User: The target is a phosphoribulokinase/uridine kinase domain-containing protein from Streptomyces.

Target sequence: MTGPATGATEAPVLLIGGGAGSGKSELAKGLAAADPGLAVVHLDDFYHSDPDAGVTVEKLDGTGLVLDRAHPGSLDLVRALAAVDRARAARAVVVEGVFALCFPELRERAALSVYVDTPDDVRLARKMLRKLQAGEPDAVLMLRNHLHFSRPRHATHIAPTRRHADLVLDGLEPVPGLVAATAAAFAAAAY

Starting binder: MSEPHPVLELEYDPDFIDDNGRRGGRRLIYRSTSDPSVESLSPAEMLERIAEFARETKEEKARQ

Here is the predicted structure of the unmutated complex.
């Protein structure tokens, strides 16, 4: 415990957006490691469990419909906002996710919005490496899903949210530098 | 031929949308450069530049 909850009406909120494979999760992890008073909310935890509540697509292997996890309409925003509001019991909150900058409701809560800007080819390579190293066996299907769903969804829903960011980070830079720049900007914006 | 180094700059971006919904404006960019005329900032200098930007932003909003 870094100290008592201060009676501030709102703990400051930092939003970290960027595409899959951009480095946003590593940035959030680095910030939390540097400051144990930060709570981290991962938007990936808040997809609708019922595909009919979100946006659905047919799987490329023809085996049925699934939730389109690349579409912001598939995020359960009500649950996500409730989790963010609960996390404000901490000294400060980091919200990271590909859709972090998509929603006015999240942006209105934020003291700082950050976009991790990483070239598309690097993001794809990082995503593929992570998935294959974690034991995902079907690289061809992963690449087909990228070309058919992830790439156009990123272009439509994620890349344009860079325009809302107060701070744009080159995601090719080493994580410690990204952490330092973000932490300094967040402190200045929050206090 | 200087080595690439990180910089923190206020750069105009015509696509930036600020807190008031206005399109276009200066925002912080953290990126690498090889331009020798742009010096690398120490951590202390980075903090001071960010604090300066925050003060300018608050003053600009107060005038609006």

Model: Every structure and binding effect here is computed rather than measured.

User: What does the first step, binder proline 6 to isoleucine, do?

Model: It is predicted to weaken binding greatly. Pro6, in the first strand, only grazes target Glu173, yet the variant has no reliable placement. That faint contact doesn't explain the loss.

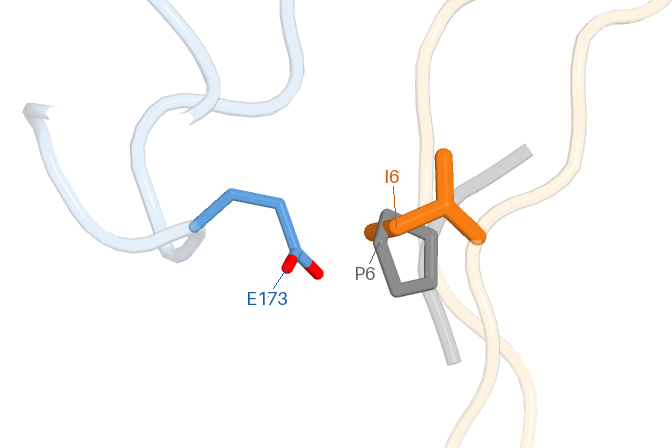
Proline 6 to isoleucine near target Glu173, with the old side chain gray, the new one orange and target residues blue. These views use one predicted model apiece and draw its polar contacts as dashes; only those that persist from model to model count as bonds in the text.

User: What about arginine 27 to tyrosine with arginine 31 to glutamine?

Model: The pair is far less likely to bind, by the model. In the second strand, Arg27 hydrogen-bonds to the backbone of target Arg162 and Ala165, while Arg31 brushes target Asp170 and Glu173. The new contacts are uncertain, and neither swap can be blamed alone.

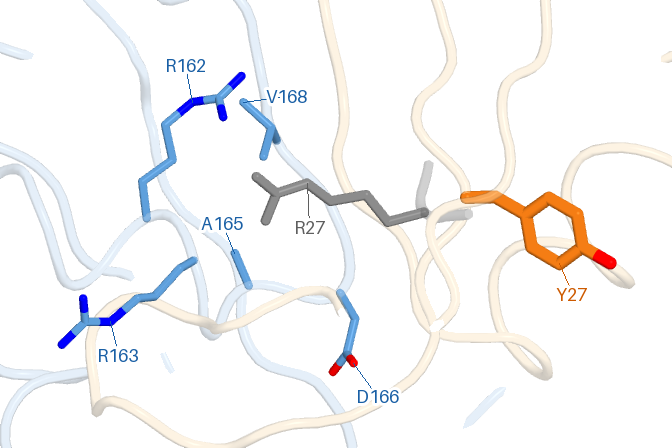
Arginine 27 to tyrosine, overlaid on the earlier pose, with target Arg162, Ala165 and Val168.

User: And leucine 28 to arginine?

Model: Binding is predicted to weaken sharply. Leu28 pairs its backbone with target Asp166 and Val168 and rests against target Leu167. No dependable pose emerges with arginine, whose charge probably suits that greasy neighbour poorly.

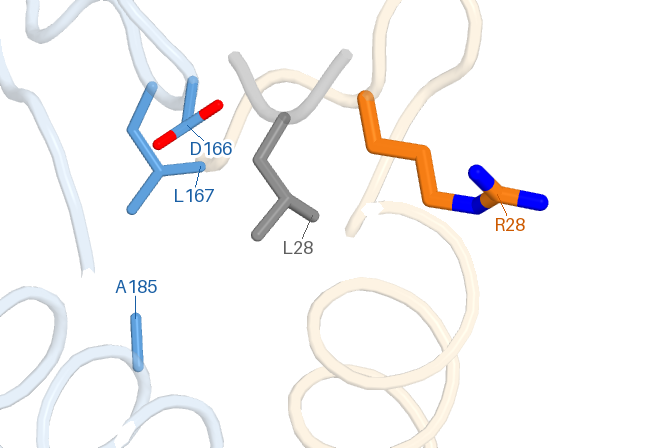
Leucine 28 to arginine, with target Asp166, Leu167 and Ala185.

User: How does tyrosine 30 to lysine fare?

Model: By the model, it is much less likely to bind. Tyr30 continues the strand pairing with target Val168 and Asp170 and lies against target Leu169, Glu173, Gly177, Leu178 and Ala181. The variant's placement is unclear; a slim, charged lysine presumably cannot replace the broad ring.

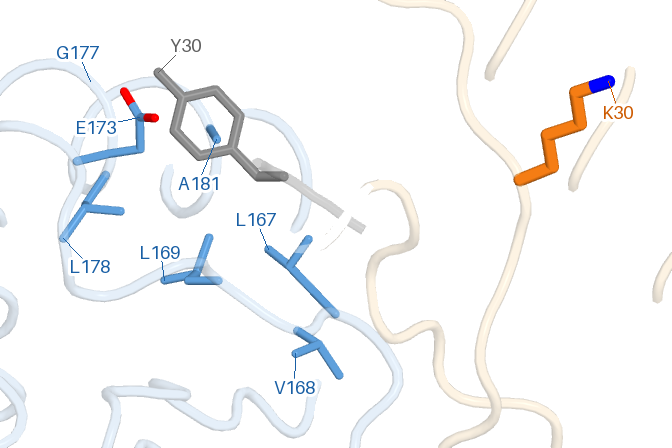
Tyrosine 30 to lysine, overlaid on the earlier pose, with target Leu169, Leu178 and Ala181.

User: Serine 32 to aspartate with isoleucine 50 to arginine?

Model: Together they are predicted to weaken binding severely, leaving no trustworthy pose. Ser32 hydrogen-bonds to target Glu173, and Ile50, in the helix, sits against target Ala184 and Ala185. Aspartate might repel the glutamate, or arginine might bury a charge against the alanines.

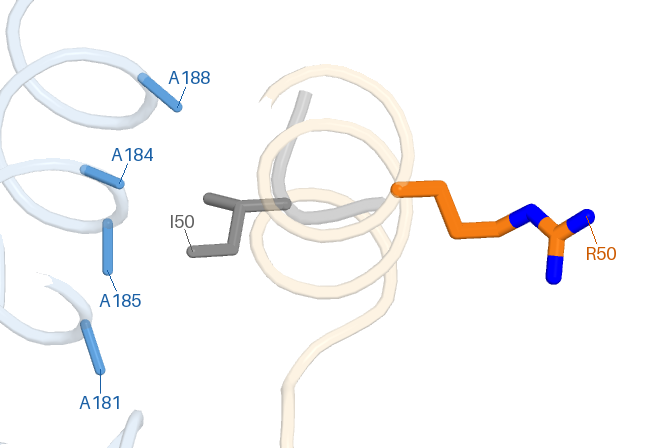
Isoleucine 50 to arginine, overlaid on the earlier pose, with target Ala184 and Ala185.

User: What happens with aspartate 15 to glutamine and lysine 58 to leucine?

Model: The design becomes less likely to bind, by the model. Loop residue Asp15 only skims target Arg163, as helix residue Lys58 does target Tyr191. With the variant's pose unresolved, these light contacts explain little.

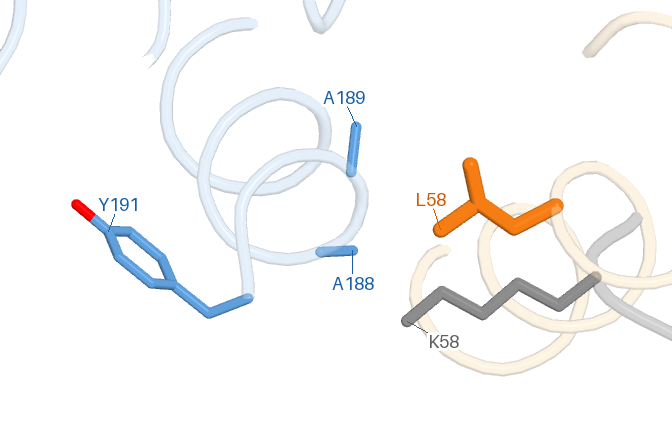
Lysine 58 to leucine, overlaid on the earlier pose, with target Ala188, Ala189 and Tyr191.

User: And arginine 31 to histidine?

Model: This swap is predicted to weaken binding, and histidine's contacts are uncertain. Although Arg31 hardly meets target Asp170 and Glu173, its positive charge may complement them from a distance.

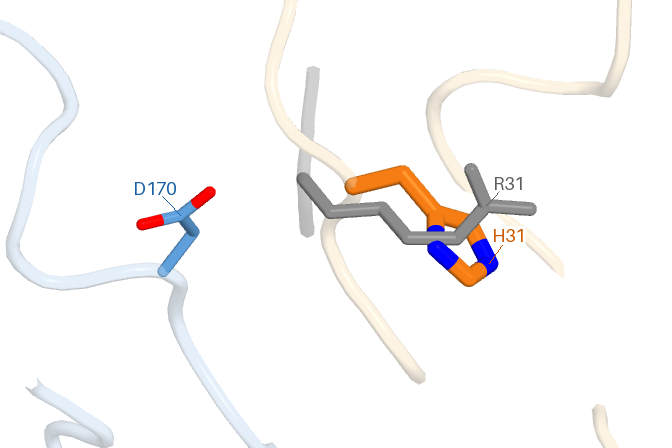
Arginine 31 to histidine, with target Asp170.

User: What about aspartate 19 to leucine with arginine 27 to aspartate?

Model: The model rates this far less likely to bind. Loop residue Asp19 sits near target Asp166, and Arg27 near target Arg162. Both like-charge pairings are removed, yet no firm pose results. Losing Arg27's hydrogen bonds may outweigh any relief, though either swap could be responsible.

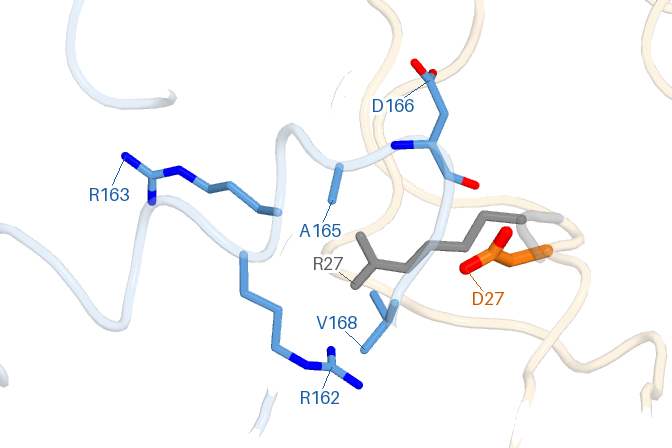
Arginine 27 to aspartate, overlaid on the earlier pose, with target Arg162 and Asp166.

User: Arginine 27 to valine on its own?

Model: It is predicted to weaken binding markedly, with no settled placement. Valine suits strands but is short and nonpolar, suggesting that this position needs enough reach to hydrogen-bond with the target.

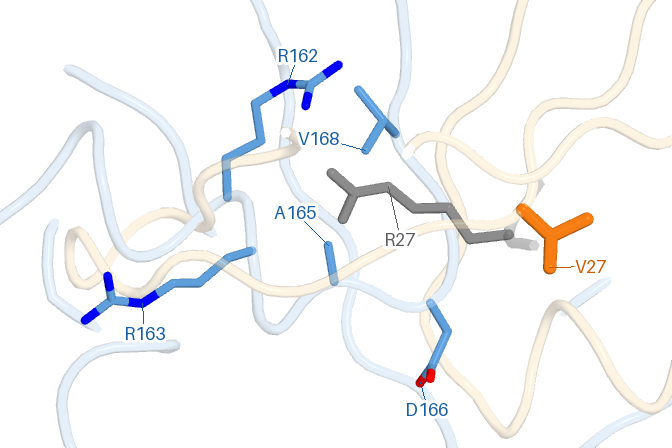
Arginine 27 to valine, overlaid on the earlier pose, with target Arg162, Ala165 and Val168.

User: How about leucine 28 to tyrosine with leucine 47 to phenylalanine?

Model: That variant is less likely to bind, by the model. Leu28 meets target Leu167, and helix residue Leu47 meets target Ala184. The rings may be too bulky, but the pose is too uncertain to tell.

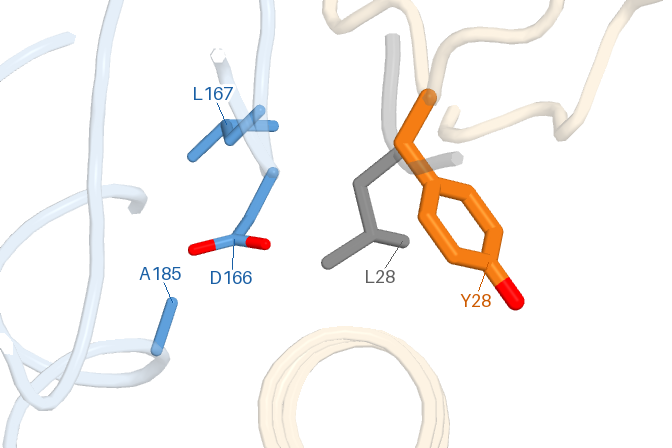
Leucine 28 to tyrosine, with target Asp166, Leu167 and Ala185.

User: Isoleucine 17 to valine with methionine 46 to leucine?

Model: These are predicted to weaken binding. Loop residue Ile17 makes a backbone hydrogen bond with target Arg163 and leans on it and target His164; helix residue Met46 touches target Ala181. The variant cannot be placed reliably, perhaps because shorter side chains lose some packing.

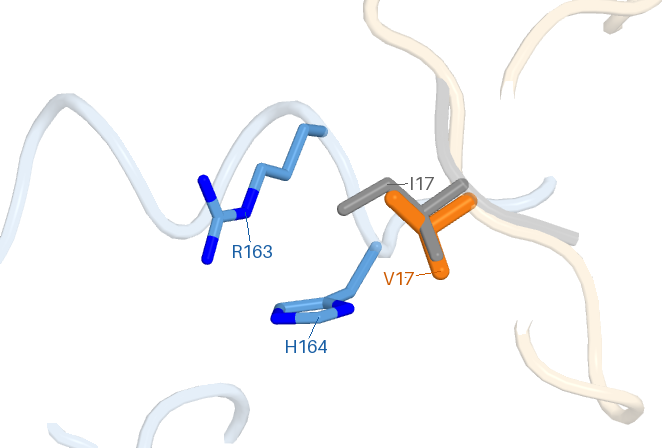
Isoleucine 17 to valine, with target Arg163 and His164.

User: And aspartate 15 to glutamate with alanine 51 to tyrosine?

Model: Predicted binding is essentially unchanged, so the starting design remains the running best. Glu15 grazes target Arg163 just as aspartate does. In the helix, Tyr51 gains a contact with target Ala188, without evident benefit to the pair.

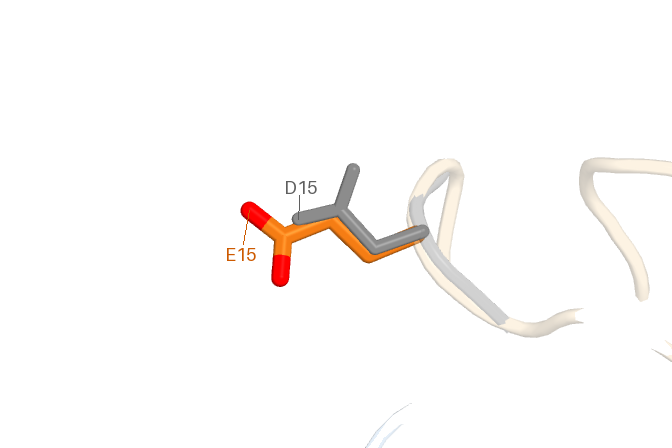
Aspartate 15 to glutamate, with no target residue close enough to draw.

User: What does leucine 10 to glutamate do?

Model: It is predicted to strengthen binding, and this becomes the running best. Neither residue at this first-strand position contacts the target steadily, so contacts don't explain the gain.

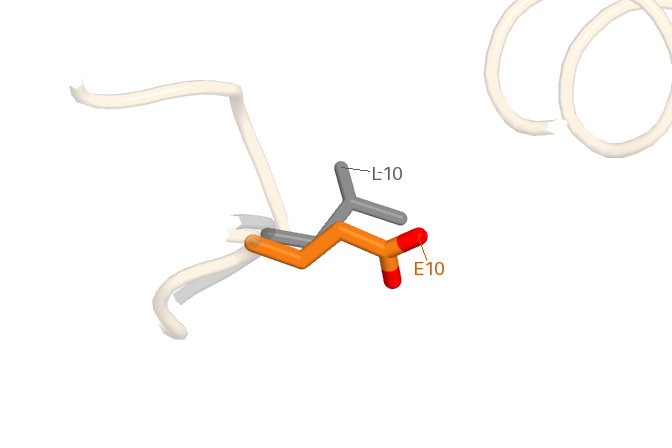
Leucine 10 to glutamate, with no target residue close enough to draw.

User: Keeping Glu10, what about isoleucine 17 to arginine with tyrosine 30 to lysine?

Model: By the model, this is far less likely to bind than the running best, and both swaps are dropped. It replaces the residues packed against target His164 and Leu169, and yields no clear pose. Lys30 is damaging alone in the starting design, so it may suffice here.

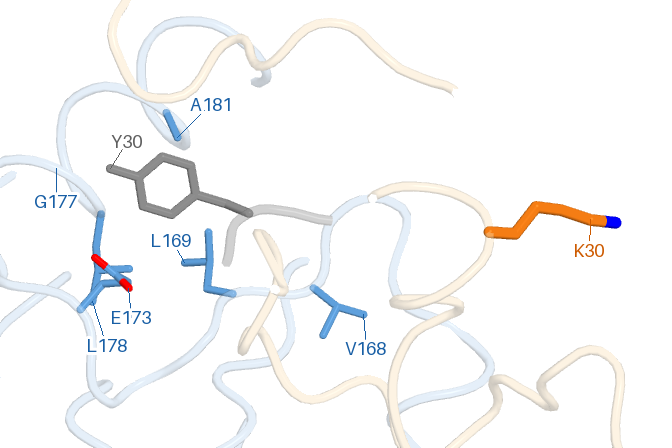
Tyrosine 30 to lysine, overlaid on the earlier pose, with target Leu169, Leu178 and Ala181.

User: Arginine 27 to tyrosine with threonine 57 to lysine?

Model: This step is predicted to strengthen binding greatly, and both swaps join Glu10 in the running best. Tyr27 hydrogen-bonds to target Arg162 without arginine's like charge and rests on target Asp166 and Val168. In the helix, Thr57 has no steady contact, whereas Lys57 forms a salt bridge with target Asp166.

Elsewhere, binder Asp13 shifts its salt bridge from target Arg162 to Arg163, binder Phe16 moves from target Ala165 to Arg163 and His164, and binder Ile17 loses its backbone hydrogen bond. The Lys57 bridge plausibly helps, but neither swap is isolated.

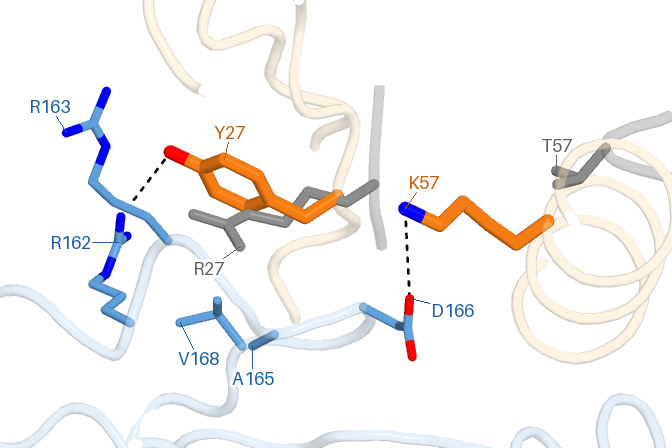
Arginine 27 to tyrosine and threonine 57 to lysine, with target Arg162, Asp166 and Val168.

User: And tyrosine 27 to arginine with proline 43 to aspartate?

Model: The result is more likely to bind, by the model, and becomes the running best. Arg27 trades tyrosine's hydrogen bond for one to the backbone of target Arg163, still touching target Asp166 and Val168 despite the like charge of target Arg162. Binder Ile29 regains contact with target Val168. Neither Pro43 nor Asp43 contacts the target steadily; aspartate might help the binder's helix, but the two effects cannot be separated.

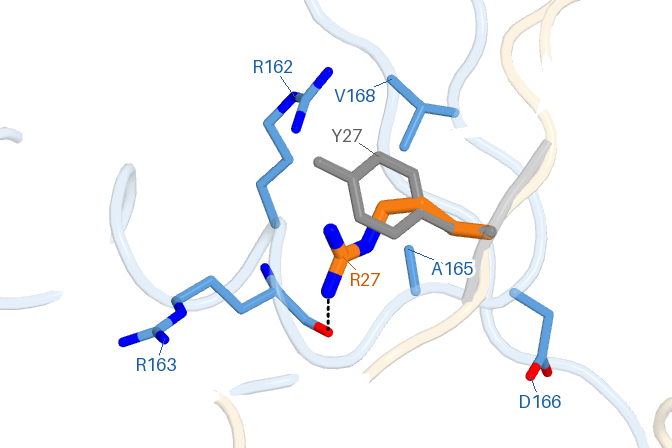
Tyrosine 27 to arginine, with target Arg162, Arg163, Asp166 and Val168.

User: Which design is best overall?

Model: The one carrying leucine 10 to glutamate, proline 43 to aspartate and threonine 57 to lysine. By the model, it is far more likely to bind than the start, and its interface is confidently predicted.

Final binder: MSEPHPVLEEEYDPDFIDDNGRRGGRRLIYRSTSDPSVESLSDAEMLERIAEFAREKKEEKARQ

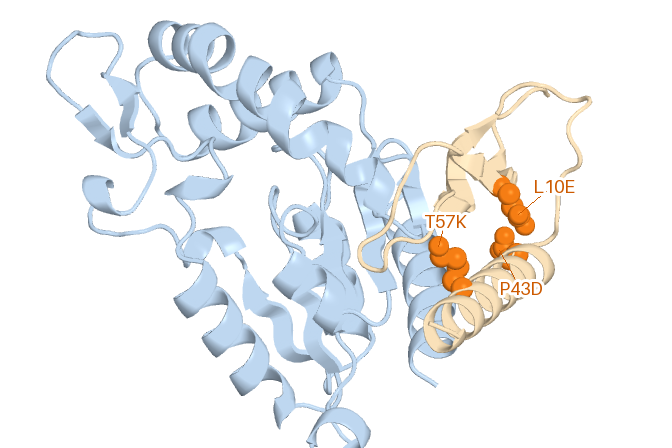
The final complex, with the target pale blue, the binder pale orange and side chains that differ from the start as orange spheres.

User: What does this target want from a binder?

Model: The predictions favor a strand that pairs with the target's backbone from Asp166 to Asp170. Along it, the binder does best with a long hydrogen-bonding side chain at 27, leucine at 28, tyrosine at 30 and arginine at 31, while Ser32 bonds to target Glu173.

They also favor a nonpolar helix face, binder Leu47, Ile50 and Ala54, against the target's alanine-rich helix. Complementary charges surround this core: binder Glu11, Asp13 and Asp19 meet target Arg162, Arg163 and Arg107 respectively, and binder Lys57 and Lys61 meet target Asp166.

They disfavor short side chains at binder position 27, positive charges at 28 or 30, and isoleucine in place of Pro6. Charges at 32 or 50 and rings at 28 or 47 also look risky, though that evidence comes only from paired swaps.